# Mutating a nanobody against 3-ketodihydrosphingosine reductase

The target is 3-ketodihydrosphingosine reductase, an enzyme of sphingolipid synthesis, from Bacteroides thetaiotaomicron. The site consists of a largely polar loop, together with neighboring loops and helices that offer both charged and hydrophobic side chains.

Target sequence: MQPQIILITGASSGFGKITAQMLSEQGHIVYGTSRKPSENIGKVRMLVVDVTNSISVRQAVEQIISEQGRMDVLINNAGMGIGGALELATEEEVSMQMNTNFFGVVNMCKAVLPYMRKARRGKIINISSIGGVMGIPYQGFYSASKFAVEGYSEALALEVHPFHIKVCLVQPGDFNTGFTDNRNISELTGQNEDYADSFLRSLKIIEKEERNGCHPRKLGAAICKIVARKNPPFRTKVGPLVQVLFAKSKSWLPDNMMQYALRIFYAIR

The binder is a nanobody of 115 residues, which starts as: QLQLVESGGGLVQAGGSMRLSCAASRNIYDYATGWHRQAPGKQRELVAKIQYKVPLYADSVKGRFTISRDNTKNTVYLQMNSLKVEDTAVYYCAAYDQKDMERYWGQGTQVTVSS

Modelled complex:
């Protein structure tokens, strides 16, 4: 296998860190990003990038091109979520989720694509979510942002097909990472008498499923396989089997049945 | 830079109670704050955290531990009741700034539960 030049966003912790390490161990030249200065992670070269800042993104991509001469794979993994009721989300809470999860992907793709297009070669792997194909209660702006990534990726894949650029979506279910420990919480939802009890019940379920989720190496292995394949699938679901099967069933179940199942699962009465 | 100072640890008999305090050097309203612990030979694990009045507890401490926060004193508390020998660990105060993605740690305080 020939070494690839890989850029992965959000690589200082969680999925991104493990995946970057696994790709580096396979002999690839891996750049990872974080918003704050970080030491290199073994052979993974860490860059300071704010994906919501198009100048920061462009500078990092230009540095990689200056050092390596090309960019083979972009993995858009940076993301965040804020648990809470959609009605009560502050404008800042909405903007943080949309800017990081969706516009960050747009910024990264815009910076990398000119180089991939000229080379007539490249692969873009966008990390979506099971929550990007169904709306998850109390994670609604996270879901909305990942739905936006899904639609963007579909259109992009078609547009760049003539340039021999592959676009892939990875849709993780629940994984046991540090996210449960660092879960961001809406400022107002827990204080609202009409939402608070339902929110707390749903949050406990969300956190339990994450703690019992798959090991992050399973996601890393799936991404390593996609990187190695000449013709990877457009969509790959990875996670606990029940979650993967449930997500696949959405397309051929009535909406009322799906909504009822989700209400029961997240303890919404 | 945010500084966190723990107090309140020590030796206690099983079934007993103990209260930990963590004083922050500045306003912590928007921080996710809480407690982690590390038993000998184990990895550091979350015990409890609180952000915007929403608490989260590890399954092993639910119903026994209560986290609270006084924003006017910039202080986070952990009330530990019905203590068990397996609660023996070094307890670390932590604060997380979601905007900067910065995590801050205290130096830790030893809690030892004897049978």
């Amino acid at each position: 296998m020939q070494p690839q030049i890989i850029l992965i966003t959000g690589a200082s912790s969680g999925f991104g860190k493990i995946t970057a390490q696994m790709l580096s161990e396979q002999g690839h030249i891996v750049y990872g990003t974080s918003r704050k200065p970080s030491e290199n992670i073994g052979k993974v070269r860490m860059l300071v990038v704010d994906v919501t800042n198009s100048i920061s993104v462009r500078q990092a991509v230009e540095q990689i091109i200056s050092e390596q001469g090309r960019m083979d794979v972009l993995i858009n993994n940076a993301g965040m979520g804020i648990g809470g009721a959609l009605e009560l989300a502050t404008e800042e809470e909405v903007s943080m989720q949309m800017n990081t999860n969706f516009f960050g992907v747009v910024n990264m793709c815009k910076a990398v694509l000119p180089y991939m297009r000229k080379a007539r070669r490249g692969k873009i792997i966008n990390i979506s979510s099971i929550g990007g194909v169904m709306g998850i209660p109390y994670q609604g702006f996270y879901s909305a942002s990942k739905f936006a990534v899904e639609g963007y990726s579909e259109a992009l894949a078609l547009e760049v097909h003539p340039f021999h650029i592959k676009v892939c979506l990875v849709q993780p279910g629940d994984f046991n990472t540090g996210f449960t420990d660092n879960r961001n919480i809406s400022e107002l939802t827990g204080q609202n008498e009409d939402y608070a009890d339902s929110f707390l019940r749903s949050l406990k379920i969300i956190e339990k499923e994450e703690r019992n989720g798959c090991h992050p190496r399973k996601l890393g292995a799936a991404i390593c396989k996609i990187v190695a394949r000449k013709n990877p699938p457009f969509r790959t679901k990875v996670g606990p089997l029940v979650q993967v099967l449930f997500a696949k069933s959405k397309s051929w179940l009535p909406d009322n049945m799906m909504q009822y199942a989700l209400r029961i699962f997240y303890a919404i009465r | 830079q945010l500084q966190l100072v723990e107090s309140g640890g020590g030796l206690v008999q099983a079934g007993g109670s103990m209260r930990l305090s963590c004083a922050a050097s500045r306003n912590i309203y928007d921080y996710a704050t809480g407690w982690h612990r590390q038993a000998p030979g184990k990895q550091r694990e979350l015990v409890a955290k609180i952000q915007y009045k929403v608490p989260l507890y590890a399954d092993s401490v639910k119903g026994r531990f209560t986290i609270s926060r006084d924003n006017t004193k910039n202080t986070v508390y952990l009330q530990m009741n019905s203590l068990k020998v397996e609660d023996t660990a070094v307890y670390y105060c932590a604060a997380y700034d979601q905007k900067d993605m910065e995590r801050y740690w205290g130096q830790g305080t030893q809690v030892t539960v004897s049978s």

Numbering runs sequentially along each chain and follows no antibody scheme. All structures and binding effects here are computed estimates that await experimental testing.

## K49L

Benchmarked against the starting design, the K49L mutant ranks far lower for predicted binding. In the binder's CDR2, K49 hydrogen bonds to the backbone of target T180 and rests against D181. Leucine's side chain cannot donate that bond, which may explain why the mutant has no reliable modelled position on the target.

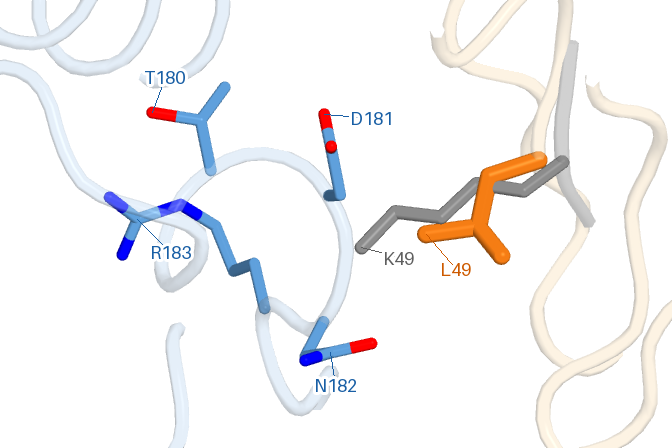
K49L overlaid on the earlier pose, with the old side chain gray, the new one orange, and target T180, D181, N182 and R183 blue. Here and below, any dashes link polar atoms that lie close in one sampled model; the description keeps to bonds found in a majority of the models.

## Y52H

The Y52H mutant roughly keeps its predicted affinity and is not adopted. CDR2 residue Y52 lies along target I185, S186 and E187, and histidine retains the contacts with S186 and E187. Elsewhere, binder L56 leaves target E207, and binder K62 approaches the like-charged target K204. A smaller aromatic ring appears adequate against this loop.

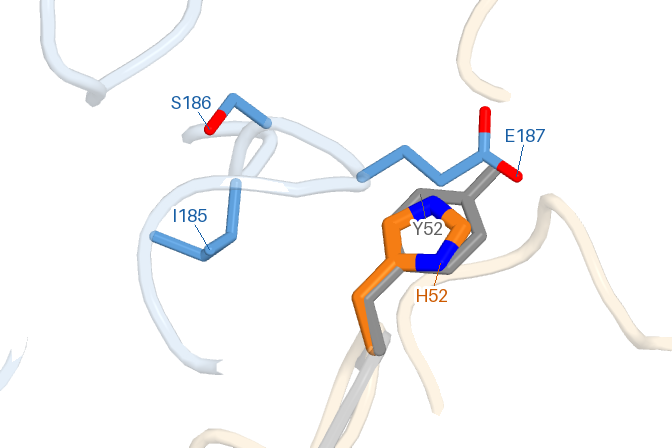
Y52H beside target I185, S186 and E187.

## Q51L and Q98V

When you put Q51L and Q98V into the binder, predicted affinity falls steeply. Q51 in CDR2 contacts target I185 and hydrogen bonds to its backbone, while Q98 in CDR3 meets target M96 and N184. Both amides become hydrocarbons, and no convincing complex emerges. The lost hydrogen bond is a plausible cause, but the two effects cannot be separated.

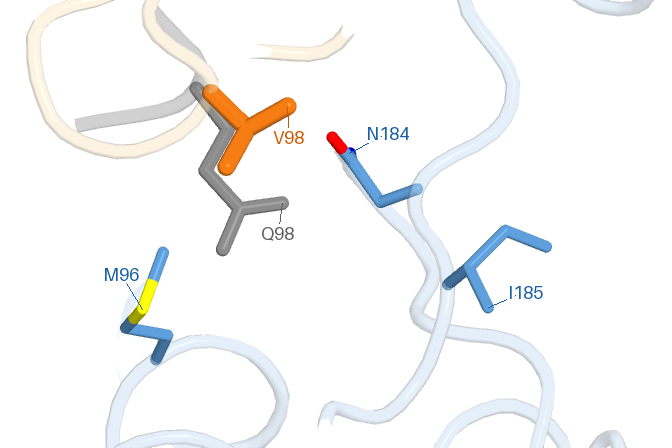
Q98V overlaid on the earlier pose, near target M96, N184 and I185.

## K49E and Y52M

With K49E and Y52M, the binder's modelled hold loosens greatly, and its placement becomes uncertain. Glutamate puts a negative charge where lysine lay against the acidic target D181, and methionine removes the ring from target I185 to E187. Either CDR2 mutation could contribute.

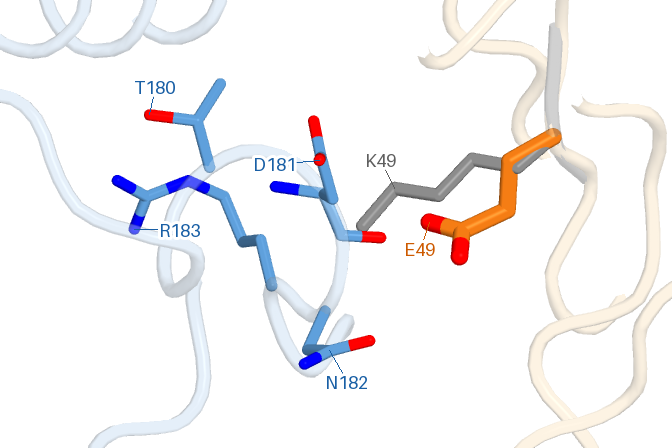
K49E superimposed on the earlier pose, with target T180 to R183.

## Y52N

Against the best design so far, still the starting one, Y52N ranks far lower for predicted binding. No dependable bound arrangement is found. Asparagine is polar, like the tolerated histidine, but probably lacks enough flat surface to cover target S186 and E187.

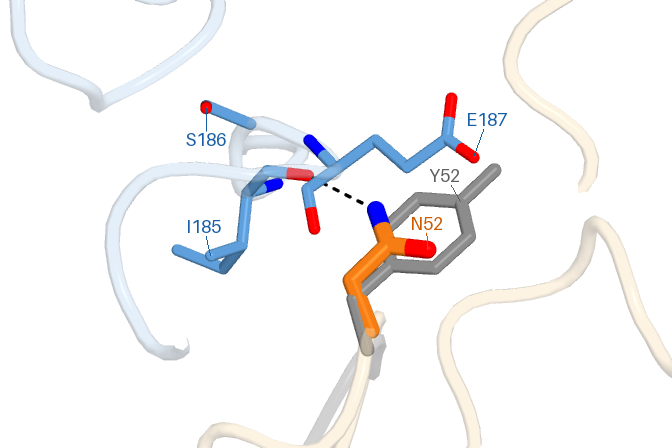
Y52N with target I185, S186 and E187.

## K99V

The K99V mutant loses predicted affinity. K99 in CDR3 forms a salt bridge with target E92, and its backbone hydrogen bonds to target R35. Valine cannot pair with glutamate, a likely reason for the loss. The mutant's docking is too uncertain to show whether the backbone bond survives.

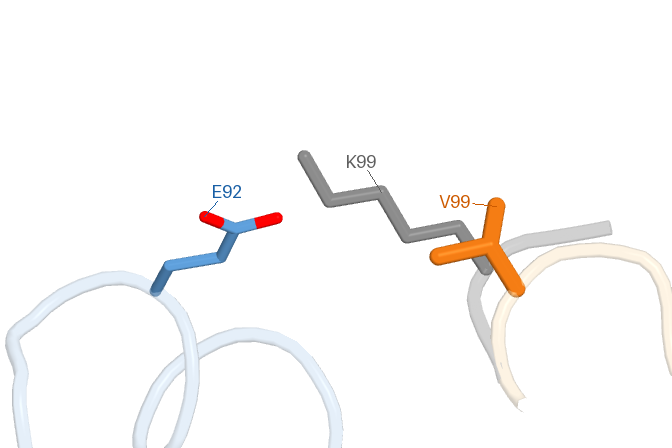
K99V and target E92.

## K49V and K99Q

Putting K49V and K99Q into the binder sharply lowers computed affinity and leaves no well-defined complex. Valine gives up the hydrogen bond to target T180, and glutamine, though polar, has no charge to offer target E92. How much each mutation costs is unresolved.

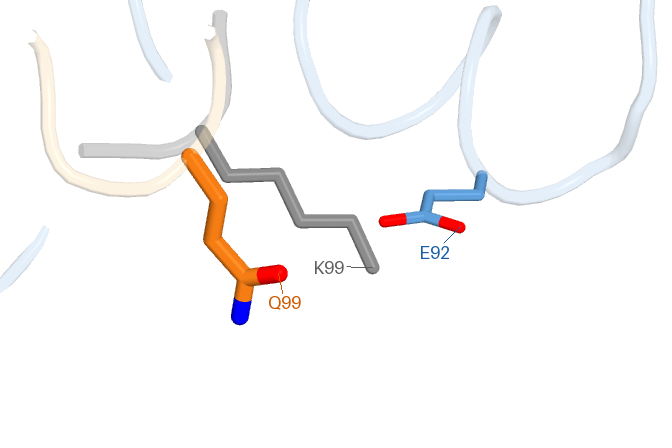
K99Q overlaid on the earlier pose, beside target E92.

## Y29S and K49E

With Y29S and K49E, the predicted grip on the target is much looser. Y29 in CDR1 leans on target E187 and hydrogen bonds to it, a reach that serine probably lacks. Glutamate again brings an acid toward target D181. Because both change together and the mutant cannot be placed reliably, the value of Y29 remains unknown.

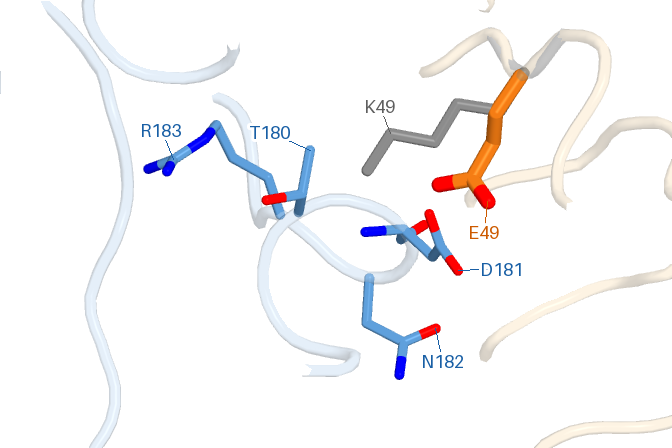
K49E set on the earlier pose, among target T180 to R183.

## K49I and V54Y

Compared with the best design so far, the K49I and V54Y mutant ranks far lower for predicted binding. V54 in CDR2 sits against the hydrophobic target I185 and F199, where tyrosine may be too bulky. However, isoleucine also forfeits lysine's bond to target T180, and there is no trustworthy pose to distinguish these explanations.

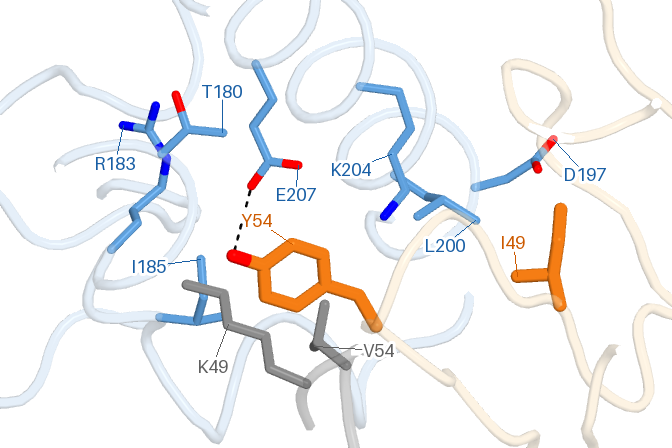
V54Y and K49I with target residues including T180, I185, L200 and E207.

## K49L and Q51N

The K49L and Q51N mutant loses much of its predicted affinity and has no settled position. Asparagine keeps the amide of Q51 on a shorter side chain, which might not reach the backbone of target I185. K49L alone is already very damaging, so this pair says little about Q51N.

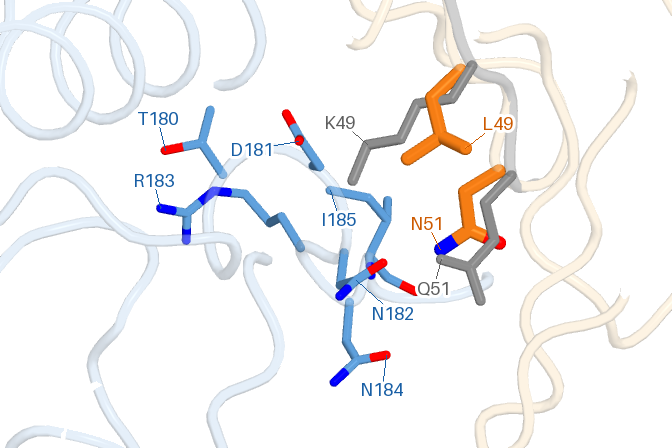
Q51N and K49L overlaid on the earlier pose, along target T180 to I185.

## Y52K

When you introduce Y52K, predicted affinity drops severely. Lysine might seem a good partner for target E187, yet no credible complex results. A flexible charged chain apparently cannot replace a ring lying along target I185 to E187. The starting design remains the best so far.

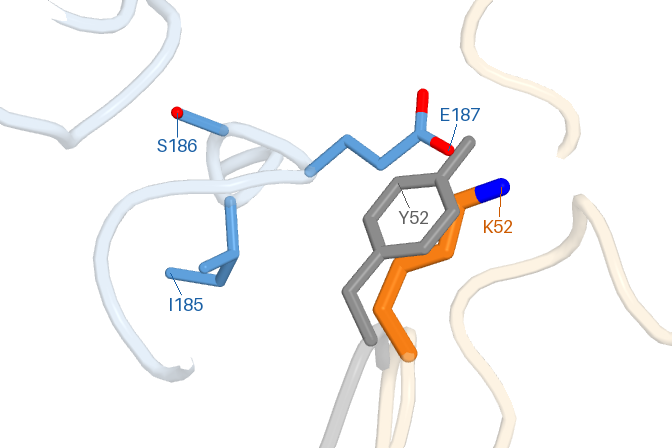
Y52K near target I185, S186 and E187.

## P55A

With P55A, the binder's predicted hold tightens, and the mutation is carried forward. P55 in CDR2 has no consistent target contact, and alanine only grazes target L200. Its binder neighbor L56, however, shifts from target E207 to K204. Removing proline's backbone constraint may let CDR2 settle better against this helix.

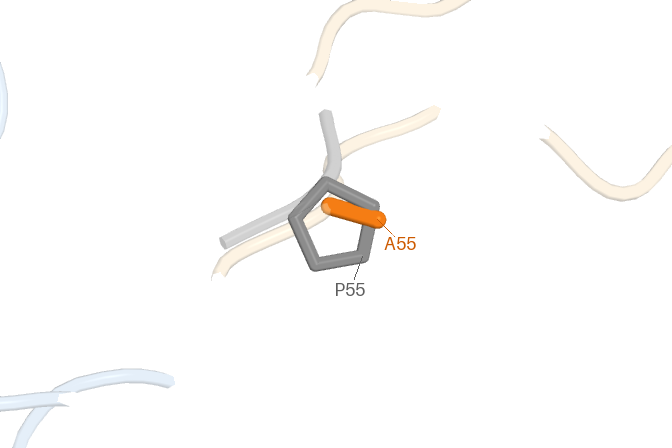
P55A, with no target residue close enough to be drawn.

## A32L

Benchmarked against the P55A design, the mutant adding A32L ranks higher for predicted binding and becomes the best design so far. A32 in CDR1 merely brushes target R183, whereas leucine fits against target N182. The larger side chain probably fills spare room, since even a polar loop offers surface for close packing.

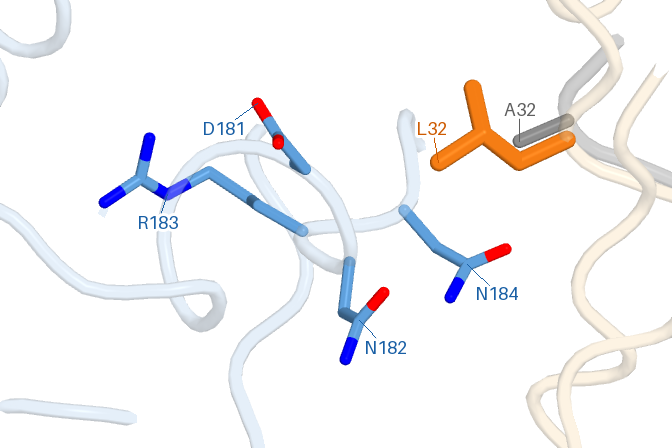
A32L beside target D181, N182, R183 and N184.

## L56F

The L56F mutant loses computed affinity, so leucine stays. L56 in CDR2 now nestles against target L200, L203 and K204, while phenylalanine keeps only L203. A branched aliphatic side chain seems to match this helical surface better than a rigid ring.

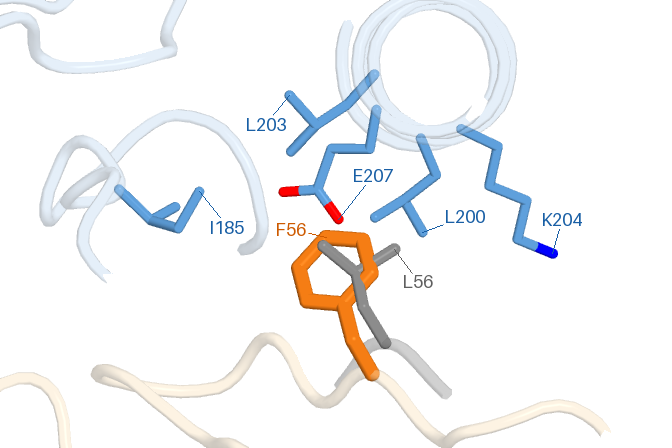
L56F with target I185, L200, L203, K204 and E207.

## Q98M and R103K

When you put Q98M and R103K into CDR3, predicted affinity rises, and both are kept. Methionine preserves the contacts with target M96 and N184 and adds the hydrophobic I82. Lysine retains arginine's hydrogen bond to target N182 but loses the one to the backbone of D181. Binder K62 also no longer lies near the like-charged target K204. Better hydrophobic packing is a reasonable explanation, although neither mutation is tested alone.

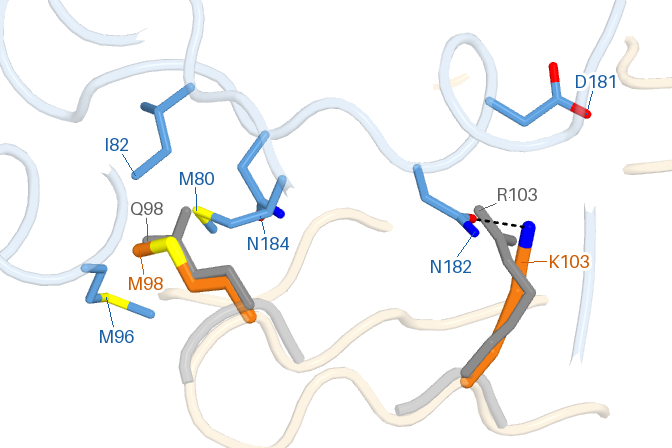
Q98M and R103K with target residues including I82, M96, D181, N182 and N184.

## V54T and M101L

With V54T and M101L, the modelled hold is essentially unchanged, and neither is carried forward. In CDR2, the more polar threonine keeps target I185 but loses F199. In CDR3, leucine rests on target R35 as methionine does. Binder K62 again nears target K204. These contacts look somewhat poorer and do not explain the even outcome.

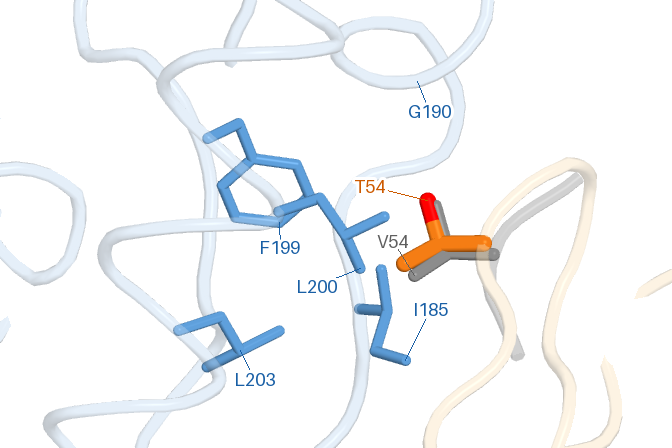
V54T near target I185, G190, F199, L200 and L203.

## Y52D

Set against the best design so far, Y52D ranks far lower for predicted binding and is dropped. The mutant has no reliable placement. Aspartate removes the ring from target I185 to E187 and may also repel E187. Since neutral asparagine and positive lysine also fare badly, the missing ring is the likelier common cause.

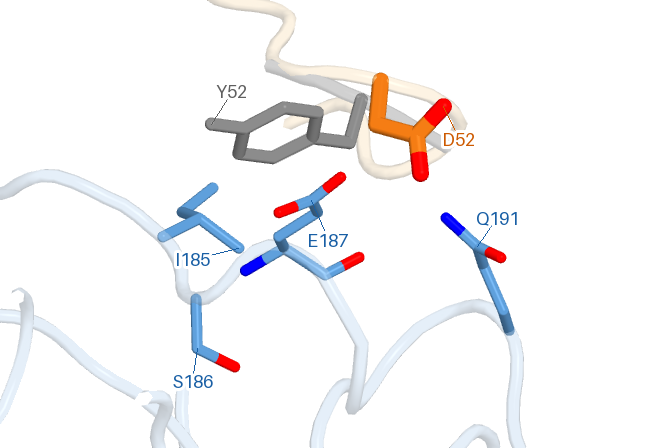
Y52D overlaid on the earlier pose, with target I185, S186, E187 and Q191.

## P55A, A32L, Q98M and R103K together

The best design overall carries these four mutations and ranks far above the start for predicted binding. Its interface is modelled with moderate confidence.

Final sequence: QLQLVESGGGLVQAGGSMRLSCAASRNIYDYLTGWHRQAPGKQRELVAKIQYKVALYADSVKGRFTISRDNTKNTVYLQMNSLKVEDTAVYYCAAYDMKDMEKYWGQGTQVTVSS

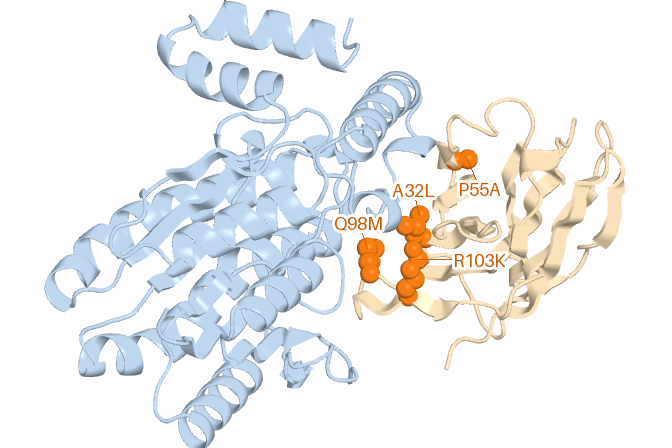
The final complex, with the target pale blue, the binder pale orange, and the A32L, P55A, Q98M and R103K side chains as orange spheres.

## What the target wants from a binder

The predictions favor a binder that follows target T180 to E187 closely. Binder position 49 is best left as lysine, which in the final model bonds to the backbone of target T180 and forms a salt bridge with E207, despite the nearby positive R211. Position 52 favors an aromatic ring, either tyrosine or histidine. Binder Y29, Q51 and K103 supply further hydrogen bonds along this stretch, although none is changed in isolation, and binder K99 pairs with target E92.

Around these anchors, the predictions favor nonpolar side chains that fit their surroundings: leucine at 32 against target N182, alanine in place of proline at 55, and leucine at 56 against target L203. Methionine at 98, tested only alongside R103K, reaches target I82 and M96. The changes to avoid are removing the binder's lysine at 49 or 99, giving up the ring at 52, and placing phenylalanine at 56.